# Side chains at a nanobody–receiver domain interface

The target is a cyclic-phosphate processing Receiver domain-containing protein from Campylobacterales, possibly just one domain of it. Its binding site is mostly helical and mixes nonpolar and charged side chains.

Target sequence: MRCMEWKLYLDDIRTPKDPTFVISRTVKDAQNLILTCGVPMFISFDHDLGMDNTLKVHPSGYDFAKWLVEMDMDGIISIPKNFTFIVHSANPVGAENIRIYLHTYMEFKYNEVKAQ

Starting nanobody sequence: DVQLVESGGGLVQAGGSLRLSCAASGFTVSDYFMYWGRQAPGKGREWVSGIGSLRSSTAYASSVKGRFTISRDNAKNTLYLQMNNLKPEDTALYYCVKIGLNPNSDTPRRGTYAYWGQGTQVTVSS

Predicted structure:
């Protein structure tokens, strides 16, 4: 069953002021929501998502961006044409990695389709 | 230092085949999203094909799908593009691209977030 249009805020600690965001504290939770409800029309990414109880670093927002793109490439999920995002992370390398990764892919996917 | 060296281009008649190689050094190819782009004279850069680091997922521009195949050989740290049934409109400078930096070890000062090789020319005669 697909959910209505929705917005995702990915952050291990912070909560957005806009109450319409669905909040995920880990990449795994975000992935499960997407597999259940489809890709949200908007994502606000953090990069650094803390550590688990064994002091291992959780998968990052960049790892999540990679998953989104490759699941779309495989046809398992579908990133909508109106999809947009921001990165609210203070990690400059991580934030720019997410931006260039997603912008490069979305330009390919929809710029090529639009050019037909 | 990151280095990408493309090879395998040349002059080929329409309907022919070429295999391009991108030998990488300074990083492990399988850890990054890698793609082939091309640029024809007087035209902008065109994304051709990419391969992901997580699932090895592949994608192709519609103009090359079914004719081109991206792959990599992790032992040789090399990205490939097999190009079959070549057409004159495939004539371009082909280059490989590495996307992203390691957030835990790289600094933004030295990082371009996309590294390009110099390219290899493919010319398809009619």
């Amino acid at each position: 069953m697909r959910c209505m249009e929705w917005k995702l805020y990915l952050d291990d600690i912070r909560t957005p002021k806009d109450p319409t965001f669905v909040i995920s504290r880990t990449v795994k939770d975000a992935q499960n929501l997407i597999l259940t409800c489809g890709v949200p029309m908007f994502i606000s990414f953090d990069h650094d998502l803390g550590m688990d109880n064994t002091l291992k670093v959780h998968p990052s927002g960049y790892d999540f961006a990679k998953w989104l793109v490759e699941m779309d490439m495989d046809g398992i999920i579908s990133i909508p044409k109106n999809f947009t995002f921001i990165v609210h992370s203070a990690n400059p390398v991580g934030a720019e990695n997410i931006r260039i990764y997603l912008h490069t892919y979305m330009e390919f996917k929809y710029n090529e389709v639009k050019a037909q | 230092d990151v280095q990408l060296v493309e090879s395998g281009g040349g002059l080929v008649q329409a309907g022919g085949s070429l295999r391009l190689s991108c030998a990488a050094s300074g990083f492990t190819v399988s850890d990054y999203f890698m793609y082939w782009g091309r640029q024809a004279p007087g035209k902008g850069r065109e994304w051709v094909s990419g391969i992901g680091s997580l699932r090895s997922s592949t994608a192709y521009a519609s103009s090359v799908k079914g004719r081109f195949t991206i792959s990599r050989d992790n032992a040789k740290n090399t990205l490939y593009l097999q190009m079959n049934n070549l057409k004159p409109e495939d004539t371009a400078l082909y280059y490989c691209v590495k996307i992203g930096l390691n957030p835990n070890s790289d600094t933004p000062r030295r990082g371009t977030y996309a590294y390009w090789g110099q390219g290899t020319q493919v010319t398809v005669s009619s």

Numbering is sequential along each chain, not by an antibody scheme. All structures here are modeled, so every effect on binding is a prediction, not a measurement.

Initially, the binder's CDR2 loop hydrogen-bonds to target E70 and D74, while CDR3 lies against target V93, E96, N97, I100 and Y101. Each variant is compared with the parent, the best design so far. Substitutions are always in the binder.

## The CDR3 loop and the CDR2 contact

P to G at position 103 is predicted to weaken binding greatly. Both residues only graze target V93, so contacts do not explain the loss. Proline's rigidity may help shape CDR3.

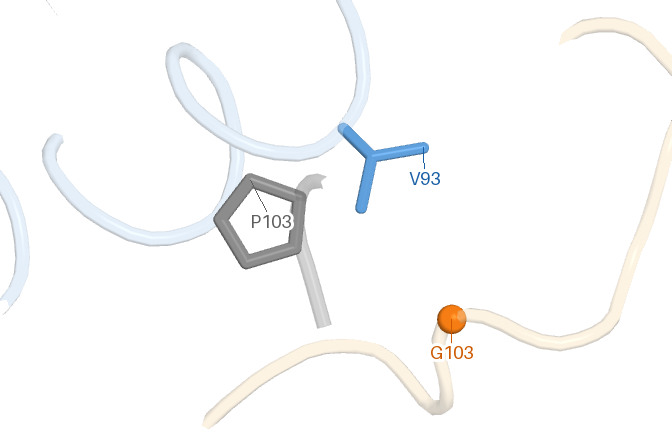
P to G at position 103 near target V93, overlaid on the new pose, with old side chains gray, new ones orange and target residues blue. Only one of the repeated predictions is pictured each time, with dashes for its possible hydrogen bonds; the discussion ignores those that don't recur across predictions.

R to K at position 55 comes out far behind in the prediction. Lysine keeps the backbone hydrogen bond and packing with target E70 and the salt bridge to D74, but loses M71. Binder L101 gains target E96. Charge alone is apparently insufficient, and arginine's broad, flat end may pack better.

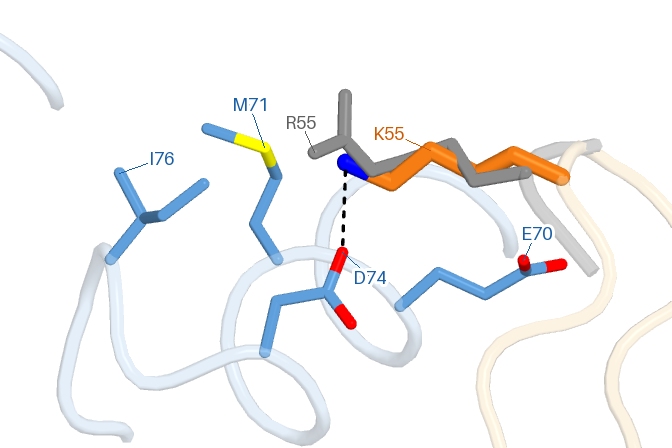
R to K at position 55, with target E70, M71, D74 and I76.

P to L at position 103 is disfavored by the calculation. Leucine reaches target Y62, and binder L101 gains packing on target I100 but loses its backbone hydrogen bond to N97. Again, proline may matter for the loop's shape.

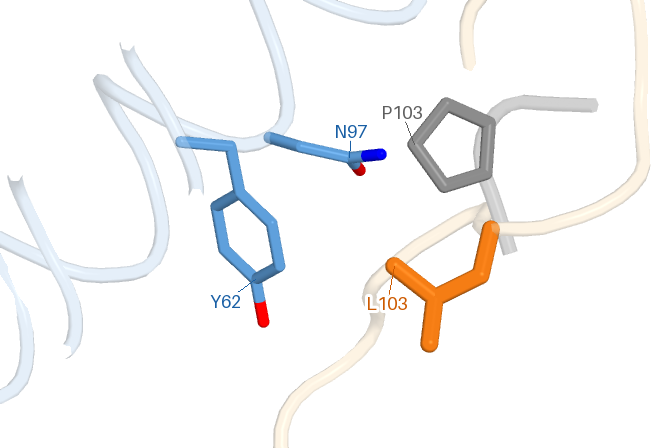
P to L at position 103, overlaid on the new pose, with target Y62 and N97.

S to T at position 53 is expected to reduce affinity sharply. The serine's backbone donates a hydrogen bond to target E70, whereas the variant has no reliable pose. The added methyl group may crowd this turn.

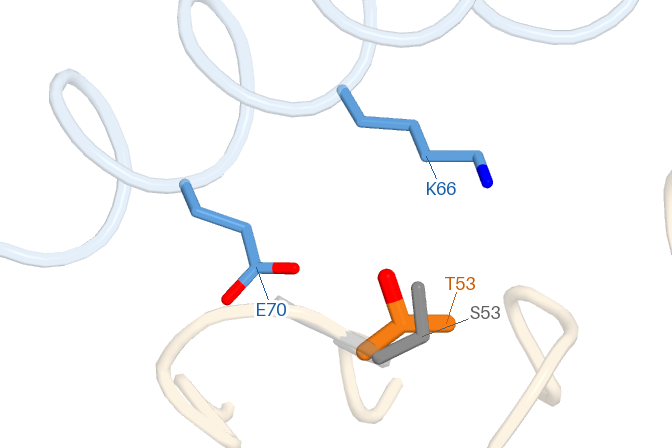
S to T at position 53, with target K66 and E70.

With G to E at position 52, predicted binding is much weaker and the placement becomes uncertain. The glycine sits just beside target E70, so glutamate probably brings both crowding and charge repulsion.

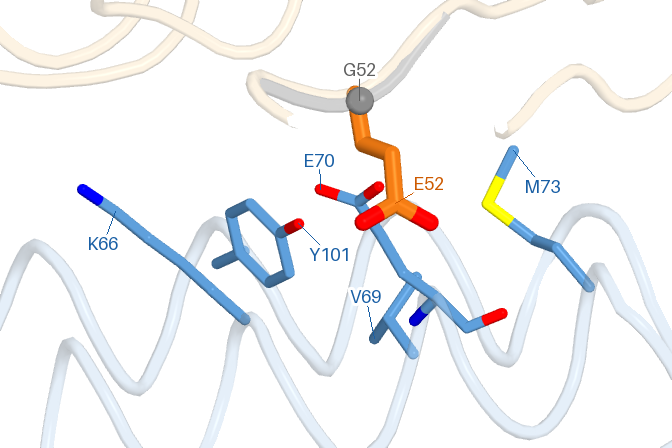
G to E at position 52, overlaid on the parent's pose, with target K66, V69, E70, M73 and Y101.

## CDR3 along the target helix

G to Y at position 100 is strongly disfavored by the calculation. The glycine lightly touches target Y62 and N97, and with tyrosine no dependable complex emerges. The loop may have no room for a side chain here.

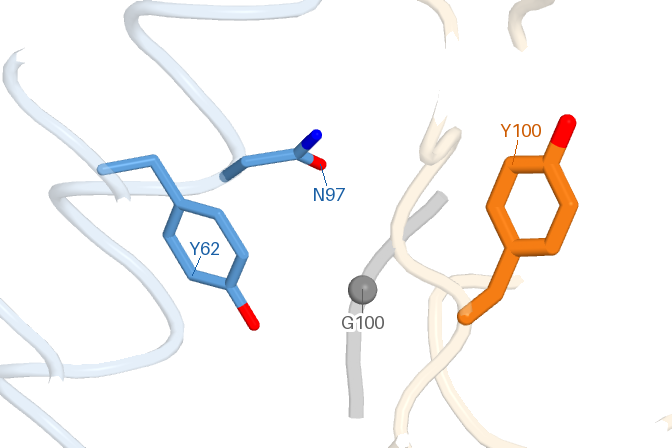
G to Y at position 100, with target Y62 and N97.

A to L at position 114 is predicted to strengthen binding. Alanine scarcely reaches target I100, while leucine packs against it, plausibly burying more nonpolar surface. This variant becomes the parent.

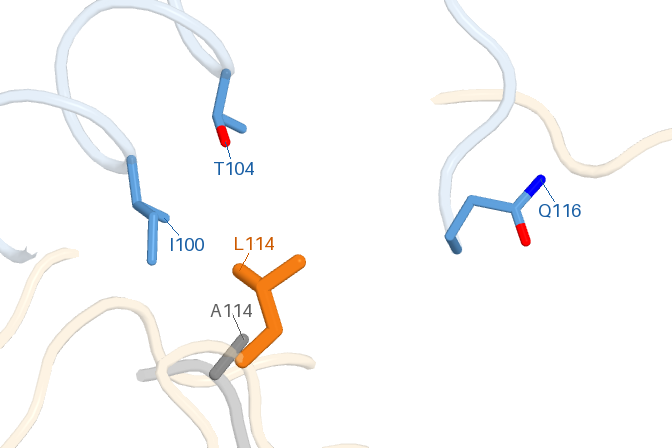
A to L at position 114, with target I100, T104 and Q116.

G to E at position 100 falls far behind in the prediction. Glycine's light contact with target Y62 and N97 again gives way to an uncertain pose, suggesting that the problem extends beyond aromatic rings.

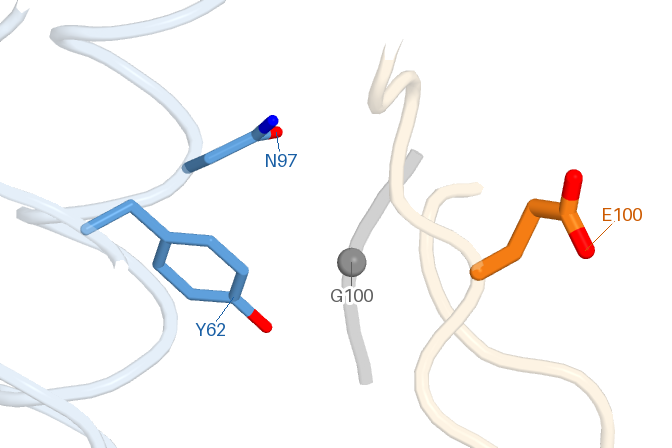
G to E at position 100, with target Y62 and N97.

Together, P to F at position 108 and Y to R at position 113 are expected to reduce affinity. The proline packs on target V93, but phenylalanine finds no stable contact. Arginine retains tyrosine's packing on target E96 and I100 while losing N97. Either substitution could be responsible.

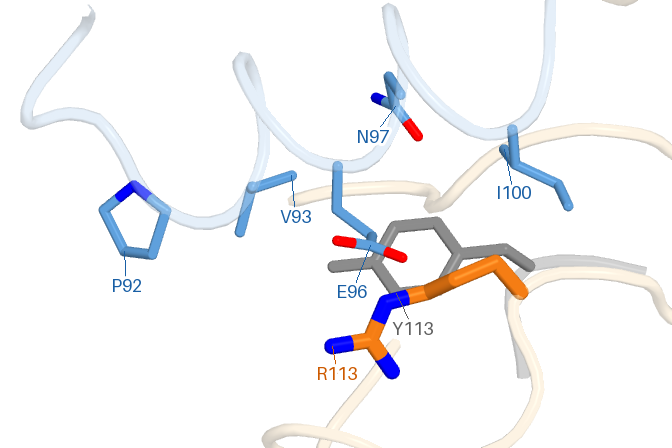
Y to R at position 113, with target P92, V93, E96, N97 and I100.

Y to F at position 113, on its own, comes out ahead in the prediction. The ring still covers target E96, N97 and I100 and now reaches V93. Without the hydroxyl, it may settle more closely onto the helix. The substitution is carried forward alongside L114.

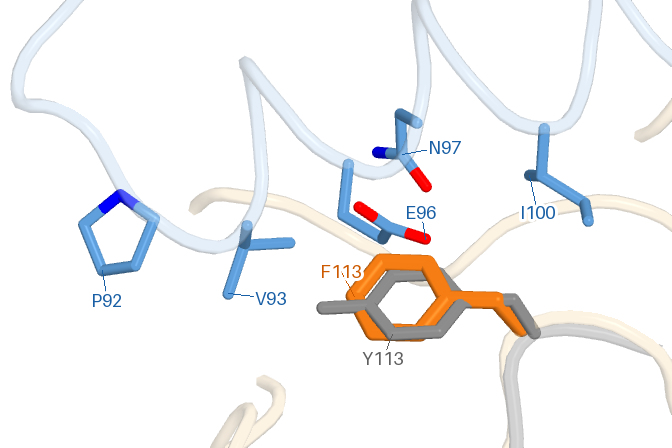
Y to F at position 113, with target P92, V93, E96, N97 and I100.

## Both sides of the site

R to Y at position 55 leaves predicted binding about the same, and the parent stays. Tyrosine keeps the contacts with target E70 and adds W67, but gives up M71 and the D74 salt bridge. Binder S57 also loses its hydrogen bond to the target E70 backbone. Taken with the lysine result, this suggests that a broad, flat side chain matters more than charge.

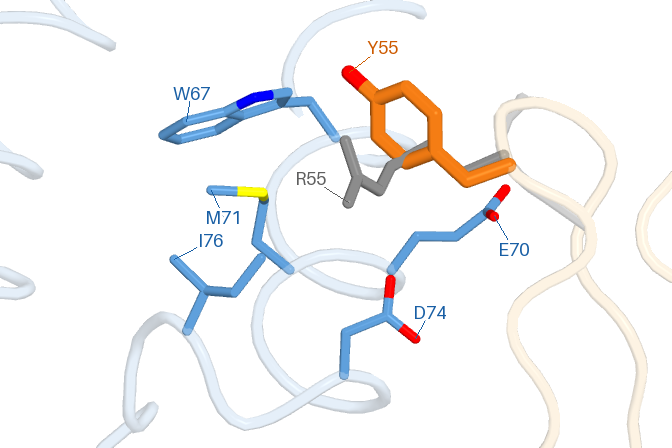
R to Y at position 55, with target W67, E70, M71, D74 and I76.

Combining L to R at position 101 with F to I at position 113 is predicted to weaken binding severely. In the parent, the leucine's backbone bonds to target N97 and the phenylalanine covers the neighboring helix surface. The variant has no convincing pose, and the two effects cannot be separated.

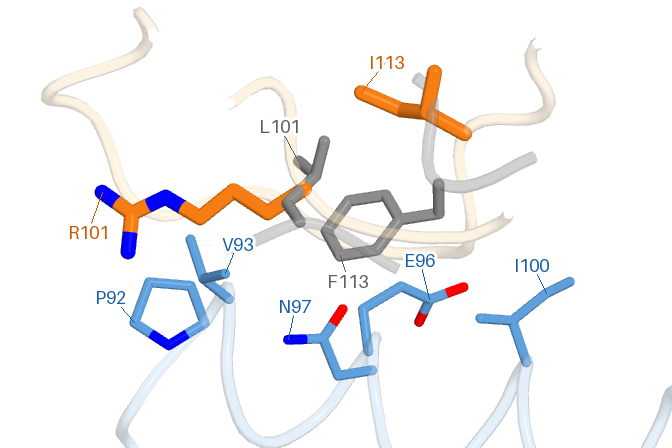
L to R at position 101 and F to I at position 113, overlaid on the parent's pose, with target P92, V93, E96, N97 and I100.

G to R at position 50 is heavily disfavored by the calculation. Glycine just brushes target M73, and with arginine the binder cannot be placed reliably. A long, charged side chain probably does not fit against this nonpolar patch.

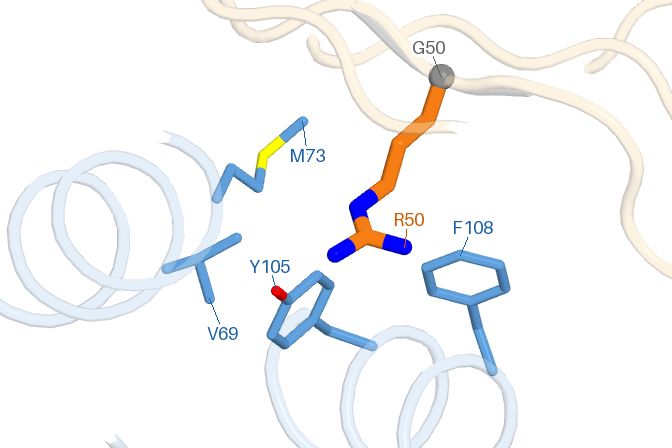
G to R at position 50, overlaid on the parent's pose, with target V69, M73, Y105 and F108.

G to L at position 100 is expected to reduce affinity greatly. The pose shifts, and leucine makes no lasting target contact. Binder I99 loses target Y101, binder L101 loses its bond to N97, and binder P108 loses V93. Aromatic, acidic and aliphatic replacements all fare badly, pointing to a need for glycine's small size or backbone freedom.

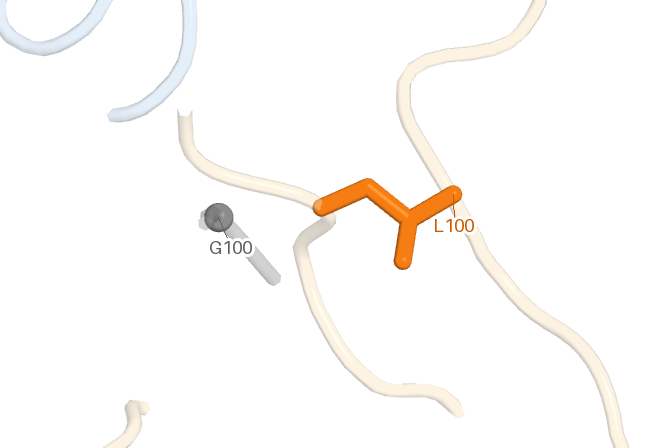
G to L at position 100, overlaid on the new pose, with no target residue near enough to draw.

## CDR3 and its CDR1 neighbors

The pair I to V at position 99 and D to G at position 106 is favored by the calculation and becomes the parent. Valine keeps target Y101 but loses T104, while position 106 still only skims V93. In CDR1, binder F33 gains target V69, and binder Y35 gains packing on target F108 and a hydrogen bond to the Y105 backbone. The binder may seat more closely, though neither substitution can be credited alone.

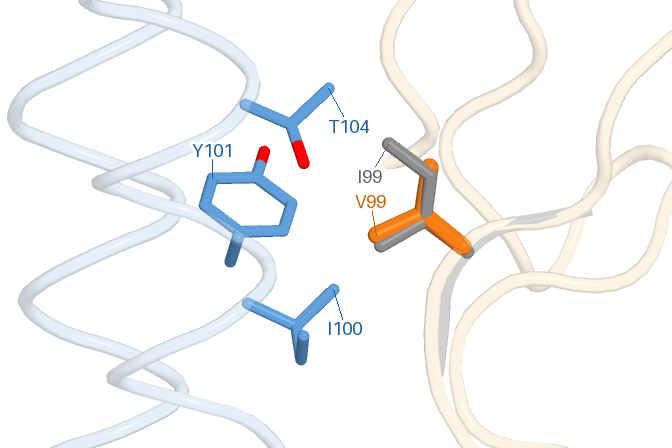
I to V at position 99, with target I100, Y101 and T104.

S to D at position 105 comes out behind in the prediction. Serine's faint contact with target V93 disappears, as do the contacts just gained by binder F33 and Y35. A charge in this loop may disturb the seating indirectly.

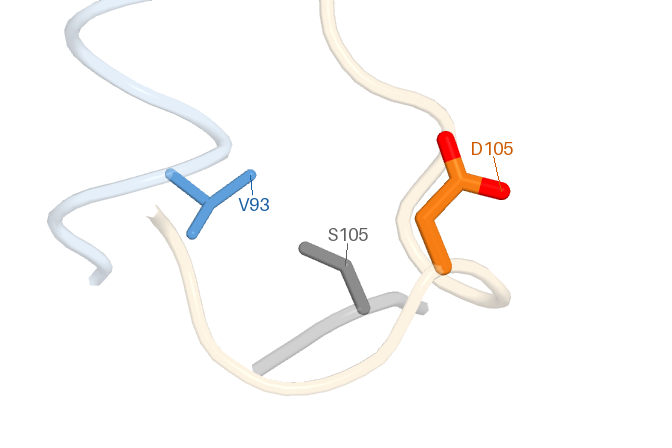
S to D at position 105, with target V93.

Y to N at position 35 is predicted to weaken binding substantially. Asparagine still touches target F108 but loses T104 and the bond to the Y105 backbone, probably because it is too short. Binder F33 trades target V69 for Y105, while binder W47 loses target T104 and binder A59 loses target F108.

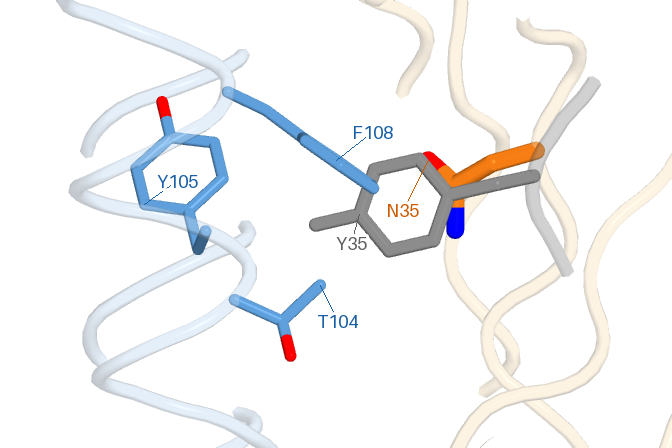
Y to N at position 35, with target T104, Y105 and F108.

## The complete interface

The best design carries I to V at position 99, D to G at position 106, Y to F at position 113 and A to L at position 114. It comes out far ahead of the starting nanobody in the prediction, with a confidently modeled interface.

Final sequence: DVQLVESGGGLVQAGGSLRLSCAASGFTVSDYFMYWGRQAPGKGREWVSGIGSLRSSTAYASSVKGRFTISRDNAKNTLYLQMNNLKPEDTALYYCVKVGLNPNSGTPRRGTFLYWGQGTQVTVSS

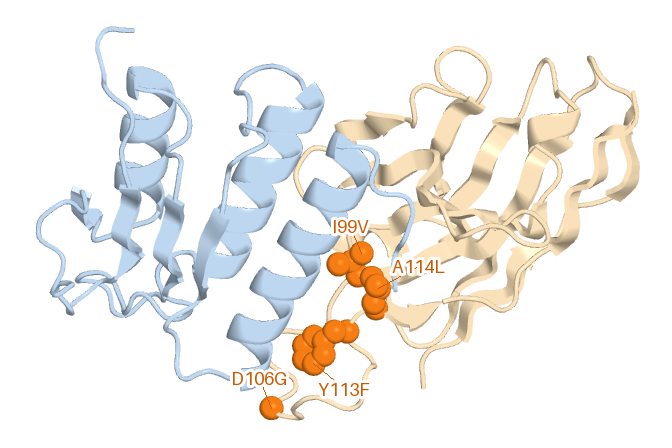
The final complex, with the target pale blue, the binder pale orange and the substituted side chains as orange spheres.

The predictions favor a compact CDR2 turn, with binder residues 53 to 57 offering backbone hydrogen bonds to target E70. Serine is preferred over threonine at binder position 53, and arginine or tyrosine over lysine at 55.

Along the target helix bearing V93 and I100, they favor nonpolar packing from binder F113 and L114, with the binder L101 backbone bonded to target N97. Binder Y35 supplies the reach for target T104, Y105 and F108, while binder F33 and W47 add aromatic packing nearby. Binder V99 and G106 are supported only as a pair.

The calculations argue against replacing the binder's glycines at 50, 52 and 100 with large side chains, removing its proline at 103, or placing aspartate at 105. A residue that hardly touches the target may still be needed to hold the interface in shape.